# Fitting a nanobody to a head decoration protein

The surface this nanobody covers, on a head decoration protein from Fusobacteriaceae, combines hydrophobic side chains on several strands with a polar loop of lysine, threonine and aspartate. All structures here, and the effect of every change, are computed rather than measured.

Target: MASFERKSYTQERGIKRIQGDMKVVLGKEEVTLETYTALAQSKTDGKFYKYVPGDADKGIIIGLYTGDKIVLTAAGKDVLGTITTQAIVGKEDIKGIDFGTDFTAITQLKQSGIIIVDTIDGTEEA

Starting nanobody: QVQLQESGGGLVQPGGSLRLSCAASGTTVSGYFMGWYRQAPGKERELVASIGLFGRTFYAESVEGRFTISRDNVKNTLYLQMNSLKPEDTAMYYCRDGVEESWGQGTQVTVSS

Backbone model:
Amino acid sequence: MASFERKSYTQERGIKRIQGDMKVVLGKEEVTLETYTALAQSKTDGKFYKYVPGDADKGIIIGLYTGDKIVLTAAGKDVLGTITTQAIVGKEDIKGIDFGTDFTAITQLKQSGIIIVDTIDGTEEA
Amino acid sequence: QVQLQESGGGLVQPGGSLRLSCAASGTTVSGYFMGWYRQAPGKERELVASIGLFGRTFYAESVEGRFTISRDNVKNTLYLQMNSLKPEDTAMYYCRDGVEESWGQGTQVTVSS
């Protein structure tokens, strides 16, 4: 019997495992990226932008931003950043997704190699 | 510092096939994005196909089902297999490393009877 059910483990892990941050170019846009914001790769320039549900160019989540909070602007130069495409993470730790309205995001995250863990039912207490 | 060289263009009849190659050399090769673009005389360059992280591909509507983009990371070469070619596919074809915004010199594809 699996009596070691990991409610604390799940609630404390946020992102439990990040395998190899990858350097990418963050494209120009007016946005603030928090750590673990979902990013999309533009099909036209290959740079990374904040995920926009349904967008023809930025509508596919590739990974999660792993740098410190940064304010990007549409002016100036592109900025180097880092992402992960292999992580175990709770929904609450991911930024830039409204899971209540974006019903494709969990599937997209899984296709990117990001495993979503939920709070285990009925055993919140240690 | 990435240098790109396209090849494989030529004259082909409608319905024919060609395979374009883009050899990348230099000190850095983007392993996460490359693309094929084309430009007909008097027109803007347009995206034909791109391949991103983990082999995710995108195709322009006009070539979907006829063209296939692929990449050989060992040879550091990007390919475009073009089948069922139409006169409308006539253009100069360029490969690009989108991260560094590097372009190749181009290879001409002409589809003509």

Numbering runs sequentially along each chain, without an antibody scheme. Changed residues always belong to the binder. Each candidate is built from and compared with the working design, the best so far, which is initially the starting nanobody.

## 1. F33Y + V99T

Phe33 in CDR1 lies against target Gln41 and Lys43 through Gly46, while Val99 in CDR3 touches target Val25. Does F33Y + V99T compromise predicted binding?

Result: Yes, it does. The candidate has no reliable placement on the target. Both changes add a hydroxyl to a nonpolar contact, which may be costly to bury.

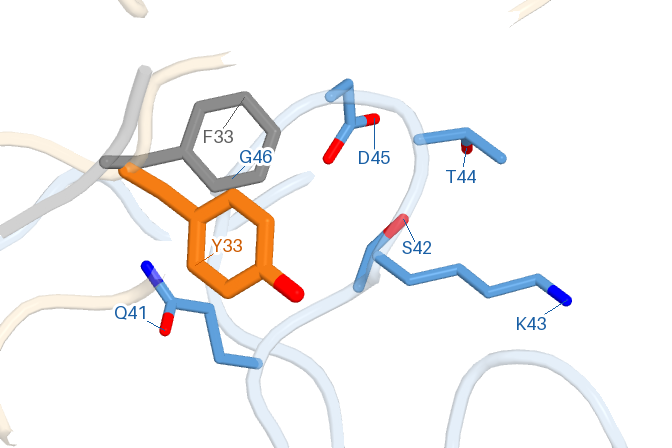
F33Y overlaid on the earlier pose by target Gln41 through Gly46, with the old side chain gray, the new one orange and the target blue. Only one of the repeated predictions is pictured each time, with dashes for its possible hydrogen bonds; a bond that most other predictions lack is treated as absent in the text.

## 2. F33D + E101K

Phe33 covers the target's Lys43 loop. Glu101 in CDR3 forms a salt bridge with target Lys47 but sits near target Asp78. Is F33D + E101K expected to hurt binding?

Result: Yes, predicted binding suffers, and no dependable complex emerges. Aspartate may repel target Asp45, while lysine may trade repulsion from target Asp78 for repulsion from Lys47.

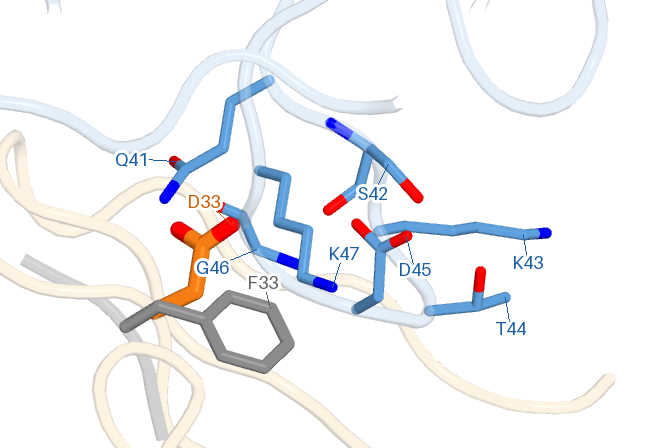
F33D overlaid on the earlier pose by target Gln41 through Lys47.

## 3. Y32R + S50R

Tyr32 in CDR1 touches target Met22, Val24 and Phe48 and hydrogen-bonds to the Val25 backbone. Ser50 in CDR2 hydrogen-bonds to the target's Lys43 backbone. Is there any binding benefit from Y32R + S50R?

Result: None; the pair is a predicted liability. The new contacts are uncertain, but arginine plausibly suits neither the hydrophobic patch nor the space beside a lysine.

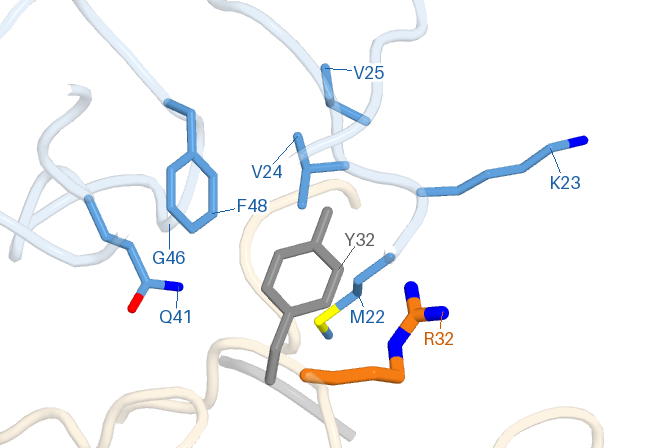
Y32R overlaid on the earlier pose by target Met22, Val24 and Phe48.

## 4. L53F + G98E

Leu53 in CDR2 nestles against target Met22, Phe48 and Ile62, its backbone hydrogen-bonded to Gln41. Gly98 in CDR3 grazes target Asp45 and Lys47. Does L53F + G98E make the binder less effective?

Result: Yes, it is predicted to be less effective, with no clear docking position. The ring may be too bulky, or glutamate may come too near target Asp45.

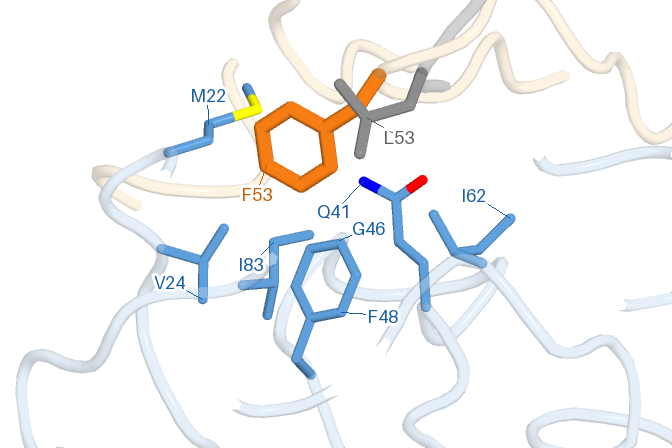
L53F overlaid on the earlier pose by target Met22, Phe48 and Ile62.

## 5. F54R + V99D

Phe54 in CDR2 rests on target Thr85, and Val99 on target Val25. Would F54R + V99D hurt how the binder sticks?

Result: Yes, it is predicted to hurt. The binding geometry is unresolved. Two nonpolar contacts become charged at once, and either could be responsible.

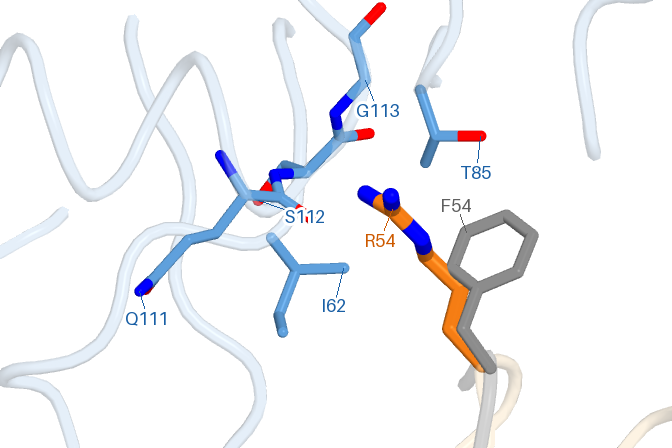
F54R overlaid on the earlier pose by target Ile62, Thr85 and Ser112.

## 6. S50Y + E101D

Ser50 bonds to the target's Lys43 backbone, and Glu101 pairs with target Lys47. Does S50Y + E101D make the association less stable?

Result: Yes, the modelled association is less stable and poorly defined. Tyrosine may not fit where serine does, and the shorter aspartate may fall short of the salt bridge.

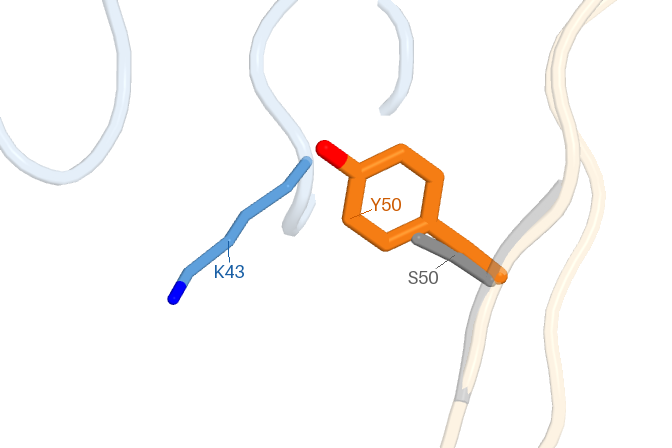
S50Y overlaid on the earlier pose by target Lys43.

## 7. G52W + R56K

In CDR2, Gly52 brushes target Gln41. Arg56 touches target Ile62 and hydrogen-bonds to Ser112 and the Gln111 backbone. Does G52W + R56K compromise binding?

Result: Yes, predicted binding is compromised, and new contacts cannot be assigned with confidence. Tryptophan may crowd the space that glycine leaves, although its effect cannot be separated from lysine's.

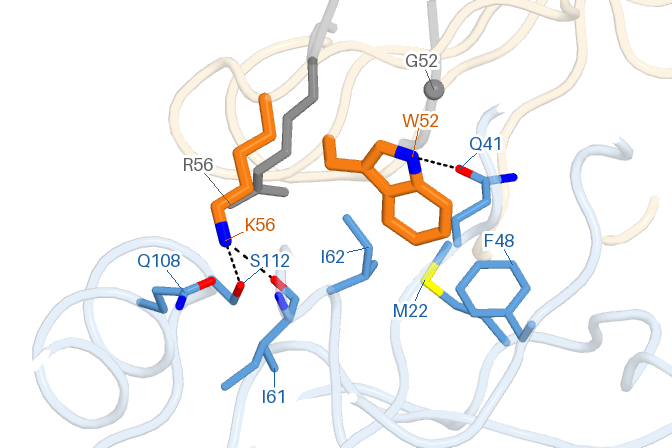
G52W + R56K with target Gln41, Phe48, Ile62 and Ser112.

## 8. F33W + F58Q

Phe33 lies along the target's Lys43 loop, and Phe58 in CDR2 meets target Lys43 and Ile60. Should F33W + F58Q be expected to hurt binding?

Result: Yes, computed binding suffers, with no trustworthy arrangement of the chains. The larger ring may fit the loop badly, and glutamine gives up an aromatic face against the target lysine.

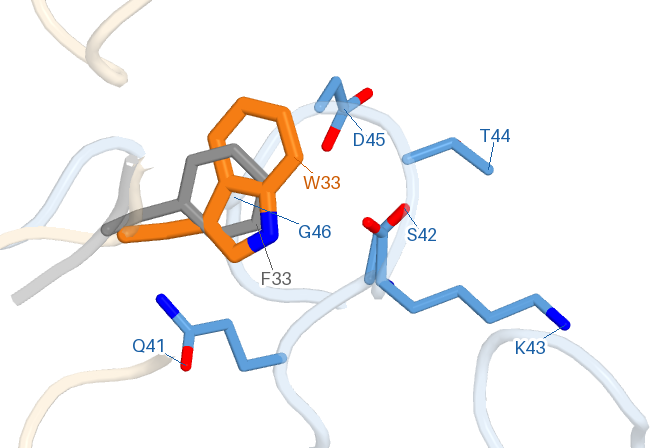
F33W overlaid on the earlier pose by target Gln41 through Gly46.

## 9. R56I + E100T

Arg56 reaches target Ile62, Gln111 and Ser112, whereas Glu100 in CDR3 has no consistent contact. Does R56I + E100T bring any binding benefit?

Result: Yes, a predicted benefit, and both changes enter the working design. Ile56 lies against target Lys43 and Ile60, while Thr100 finds no lasting partner. Binder Phe54 gains contact with target Ile62 and Ser112, and binder Phe58 with target Thr44, though framework Tyr37 loses its hydrogen bond to the target's Thr44 backbone.

Closer nonpolar packing across CDR2 probably outweighs the lost hydrogen bonds. Removing the charge at position 100 may also contribute.

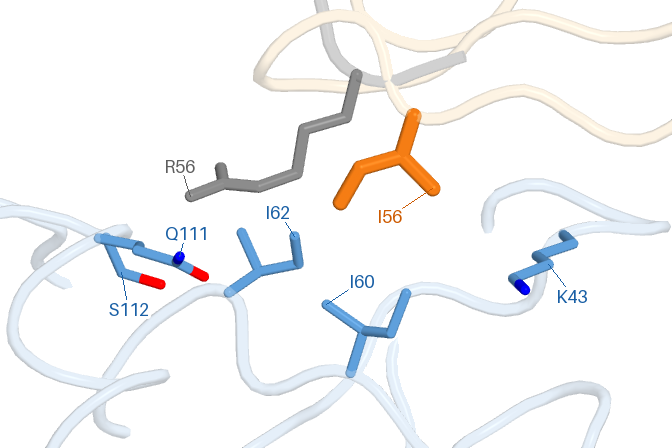
R56I with target Lys43, Ile60, Ile62, Gln111 and Ser112.

## 10. F54L + I56L

Phe54 now touches target Ile62, Thr85 and Ser112, and Ile56 touches target Lys43 and Ile60. Does F54L + I56L render the binder less effective?

Result: Yes, it is less effective as modelled. Leu54 keeps target Ile62 and Ser112 but loses Thr85, and Leu56 keeps only target Ile60. Binder Phe33 also loses target Thr44, and binder Leu53 loses target Phe48. Both replacements are hydrophobic, so shape appears to matter too.

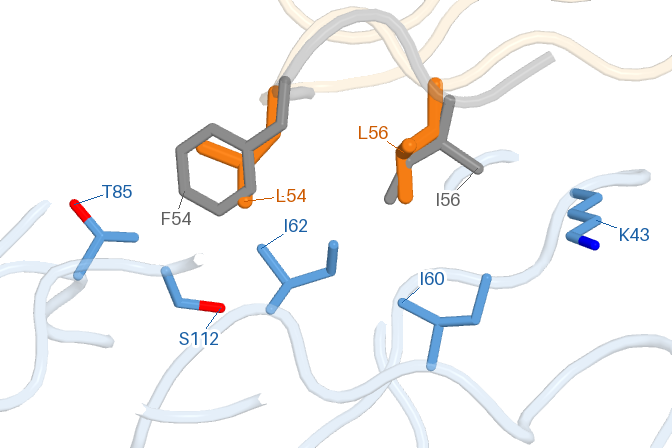
F54L + I56L with target Lys43, Ile60, Ile62, Thr85 and Ser112.

## 11. I56Q + F58W

Ile56 and Phe58 share target Lys43, and also touch target Ile60 and Thr44, respectively. Would I56Q + F58W weaken the binder's hold?

Result: Yes, it is predicted to hurt badly, leaving no credible placement. Glutamine may be too polar for the target isoleucine, and tryptophan too large beside the loop.

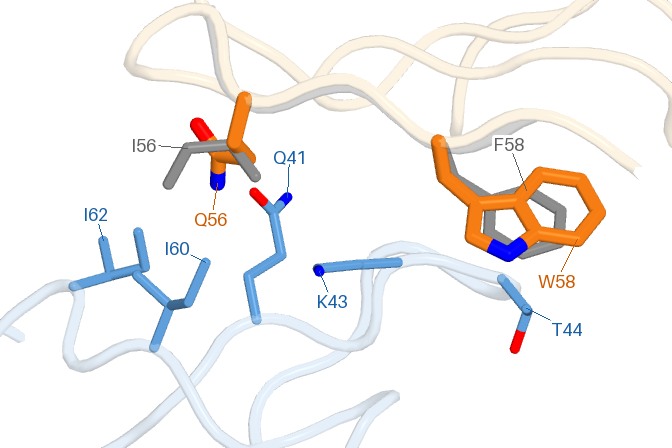
I56Q + F58W overlaid on the earlier pose by target Lys43, Thr44 and Ile60.

## 12. F54L + I56F

Phe54 sits against target Ile62, Thr85 and Ser112, and Ile56 against target Lys43 and Ile60. Does F54L + I56F destabilize the association?

Result: Yes, the predicted association is far less stable, and its geometry is uncertain. Candidate 10 differs only in having leucine at 56 and keeps a defined interface, suggesting that a ring fits there less well than an aliphatic chain.

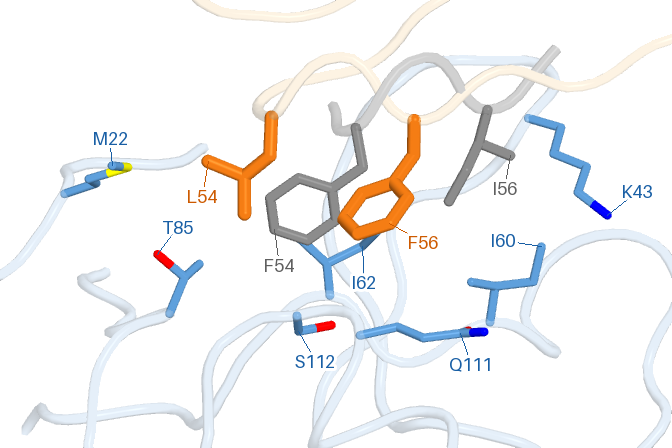
F54L + I56F with target Lys43, Ile60, Ile62 and Thr85.

## 13. F33S + I56Y

Phe33 spans target Lys43 through Gly46, and Ile56 contacts target Lys43 and Ile60. Does F33S + I56Y compromise binding?

Result: Yes, predicted binding is severely compromised, with no convincing complex. Serine probably covers too little of the loop, while tyrosine may crowd position 56.

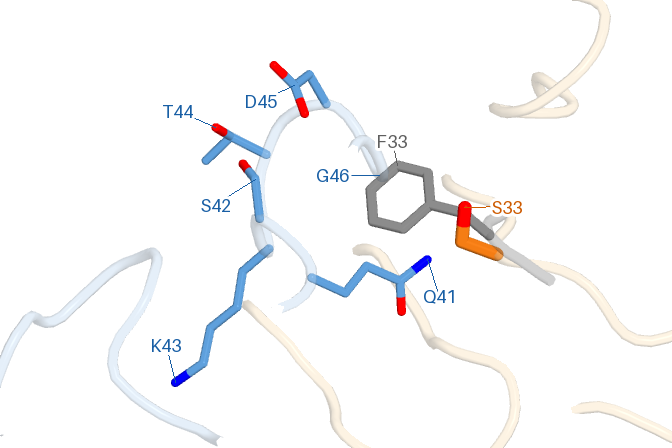
F33S overlaid on the earlier pose by target Gln41 through Gly46.

## 14. L53N + F54Y

Leu53 touches target Gln41, Phe48 and Ile62, and Phe54 touches target Ile62, Thr85 and Ser112. Is L53N + F54Y likely to hurt binding?

Result: Yes, computed binding suffers greatly, and the contacts cannot be read reliably. Asparagine would put a polar amide on hydrophobic surface, a likely cost, though tyrosine's hydroxyl may also matter.

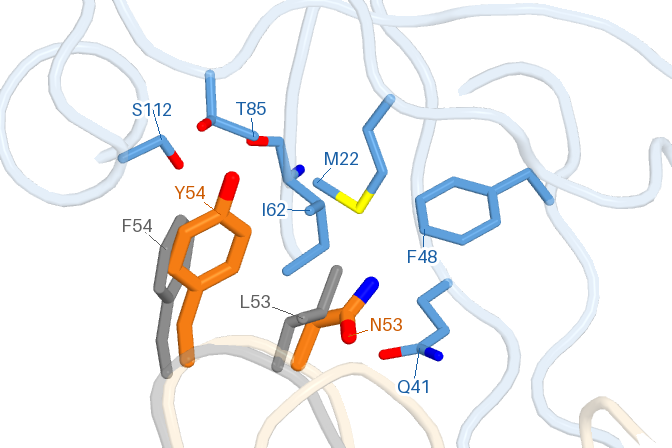
L53N + F54Y overlaid on the earlier pose by target Phe48, Ile62 and Thr85.

## 15. F33Y + L53E

Phe33 rests on the target's Lys43 loop, and Leu53 on target Gln41, Phe48 and Ile62. Is there any binding benefit from F33Y + L53E?

Result: None; it is a large predicted liability, without a settled binding position. Burying glutamate is probably expensive. F33Y also appears in candidate 1, but neither candidate isolates it.

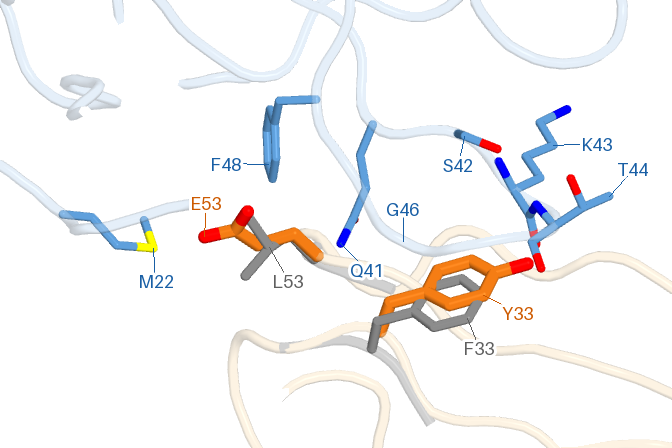
F33Y + L53E overlaid on the earlier pose by target Gln41, Lys43 and Phe48.

## 16. L53Q + F54S

Leu53 and Phe54 both meet target Ile62, and reach target Phe48 and Thr85, respectively. Does L53Q + F54S make the binder less effective?

Result: Yes, it is predicted to be far less effective, and its placement is doubtful. These polar replacements presumably strip much of the nonpolar cover from target Phe48 and Ile62.

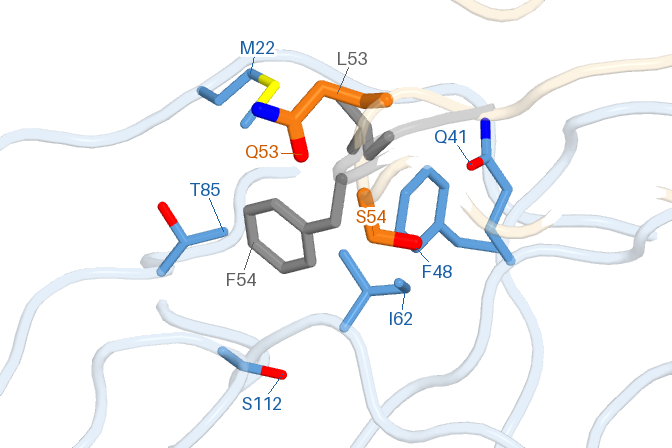
L53Q + F54S overlaid on the earlier pose by target Phe48, Ile62 and Thr85.

## 17. S50D + F58Y

Ser50 hydrogen-bonds to the target's Lys43 backbone, and Phe58 leans on target Lys43 and Thr44. Would S50D + F58Y hurt how the binder sticks?

Result: Yes, it is predicted to hurt a great deal. No dependable interface remains. Aspartate cannot donate a hydrogen bond as serine can, which may explain the loss, but the added hydroxyl at 58 could also interfere.

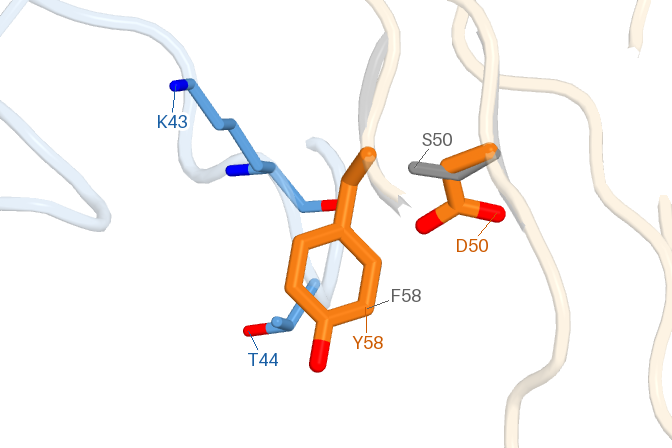
S50D + F58Y overlaid on the earlier pose by target Lys43 and Thr44.

## 18. F54R + G55N

Phe54 contacts target Ile62, Thr85 and Ser112, while its CDR2 neighbor Gly55 has no regular partner. Does F54R + G55N make the association less stable?

Result: No, the predicted association becomes more stable, and both changes are kept. Arg54 hydrogen-bonds to the target's Ile61 backbone and lies against target Gln111. Asn55 makes no persistent contact.

Arginine's long chain and hydrogen-bond donors plausibly suit this partly polar spot, although Asn55 could help by shaping the loop. F54R also appears in candidate 5, so the loss there may reflect V99D or the nearby Arg56 in that binder.

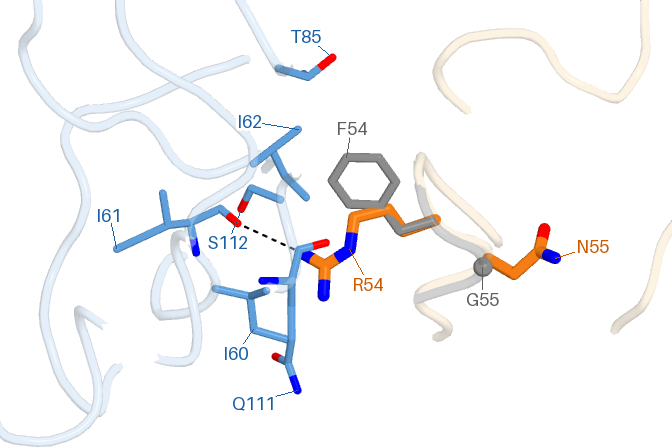
F54R + G55N with target Ile61, Ile62, Thr85, Gln111 and Ser112.

## What this target wants from a binder

Candidate 18 is the best overall, carrying F54R + G55N + R56I + E100T. Its predicted binding is far better than the starting nanobody's, and confidence in its modelled interface is moderate.

Final nanobody: QVQLQESGGGLVQPGGSLRLSCAASGTTVSGYFMGWYRQAPGKERELVASIGLRNITFYAESVEGRFTISRDNVKNTLYLQMNSLKPEDTAMYYCRDGVTESWGQGTQVTVSS

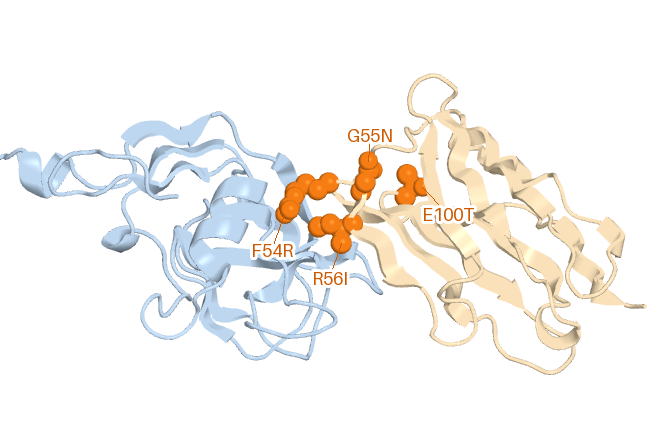
The final complex, with the target pale blue, the binder pale orange and the changed side chains as orange spheres.

The predictions favor an interface carried by CDR1 and CDR2. On the hydrophobic strands, they favor aromatic Tyr32 against target Met22 and Val24, and aliphatic Leu53 against target Phe48 and Ile62, both with backbone hydrogen bonds to target Gln41. Around the target's Lys43 loop, they favor plain phenyl rings at 33 and 58, a small hydrogen-bonding serine at 50 and a compact isoleucine at 56, with framework Leu47 touching target Thr44. At 54, they favor arginine reaching the target backbone, in the company of Asn55 and Ile56.

They disfavor polar or larger residues at 53, bulk or charge at 50, rings at 56, and every tested replacement of Phe33 or Phe58. Because the changes all come in pairs, these preferences for single positions remain inferences.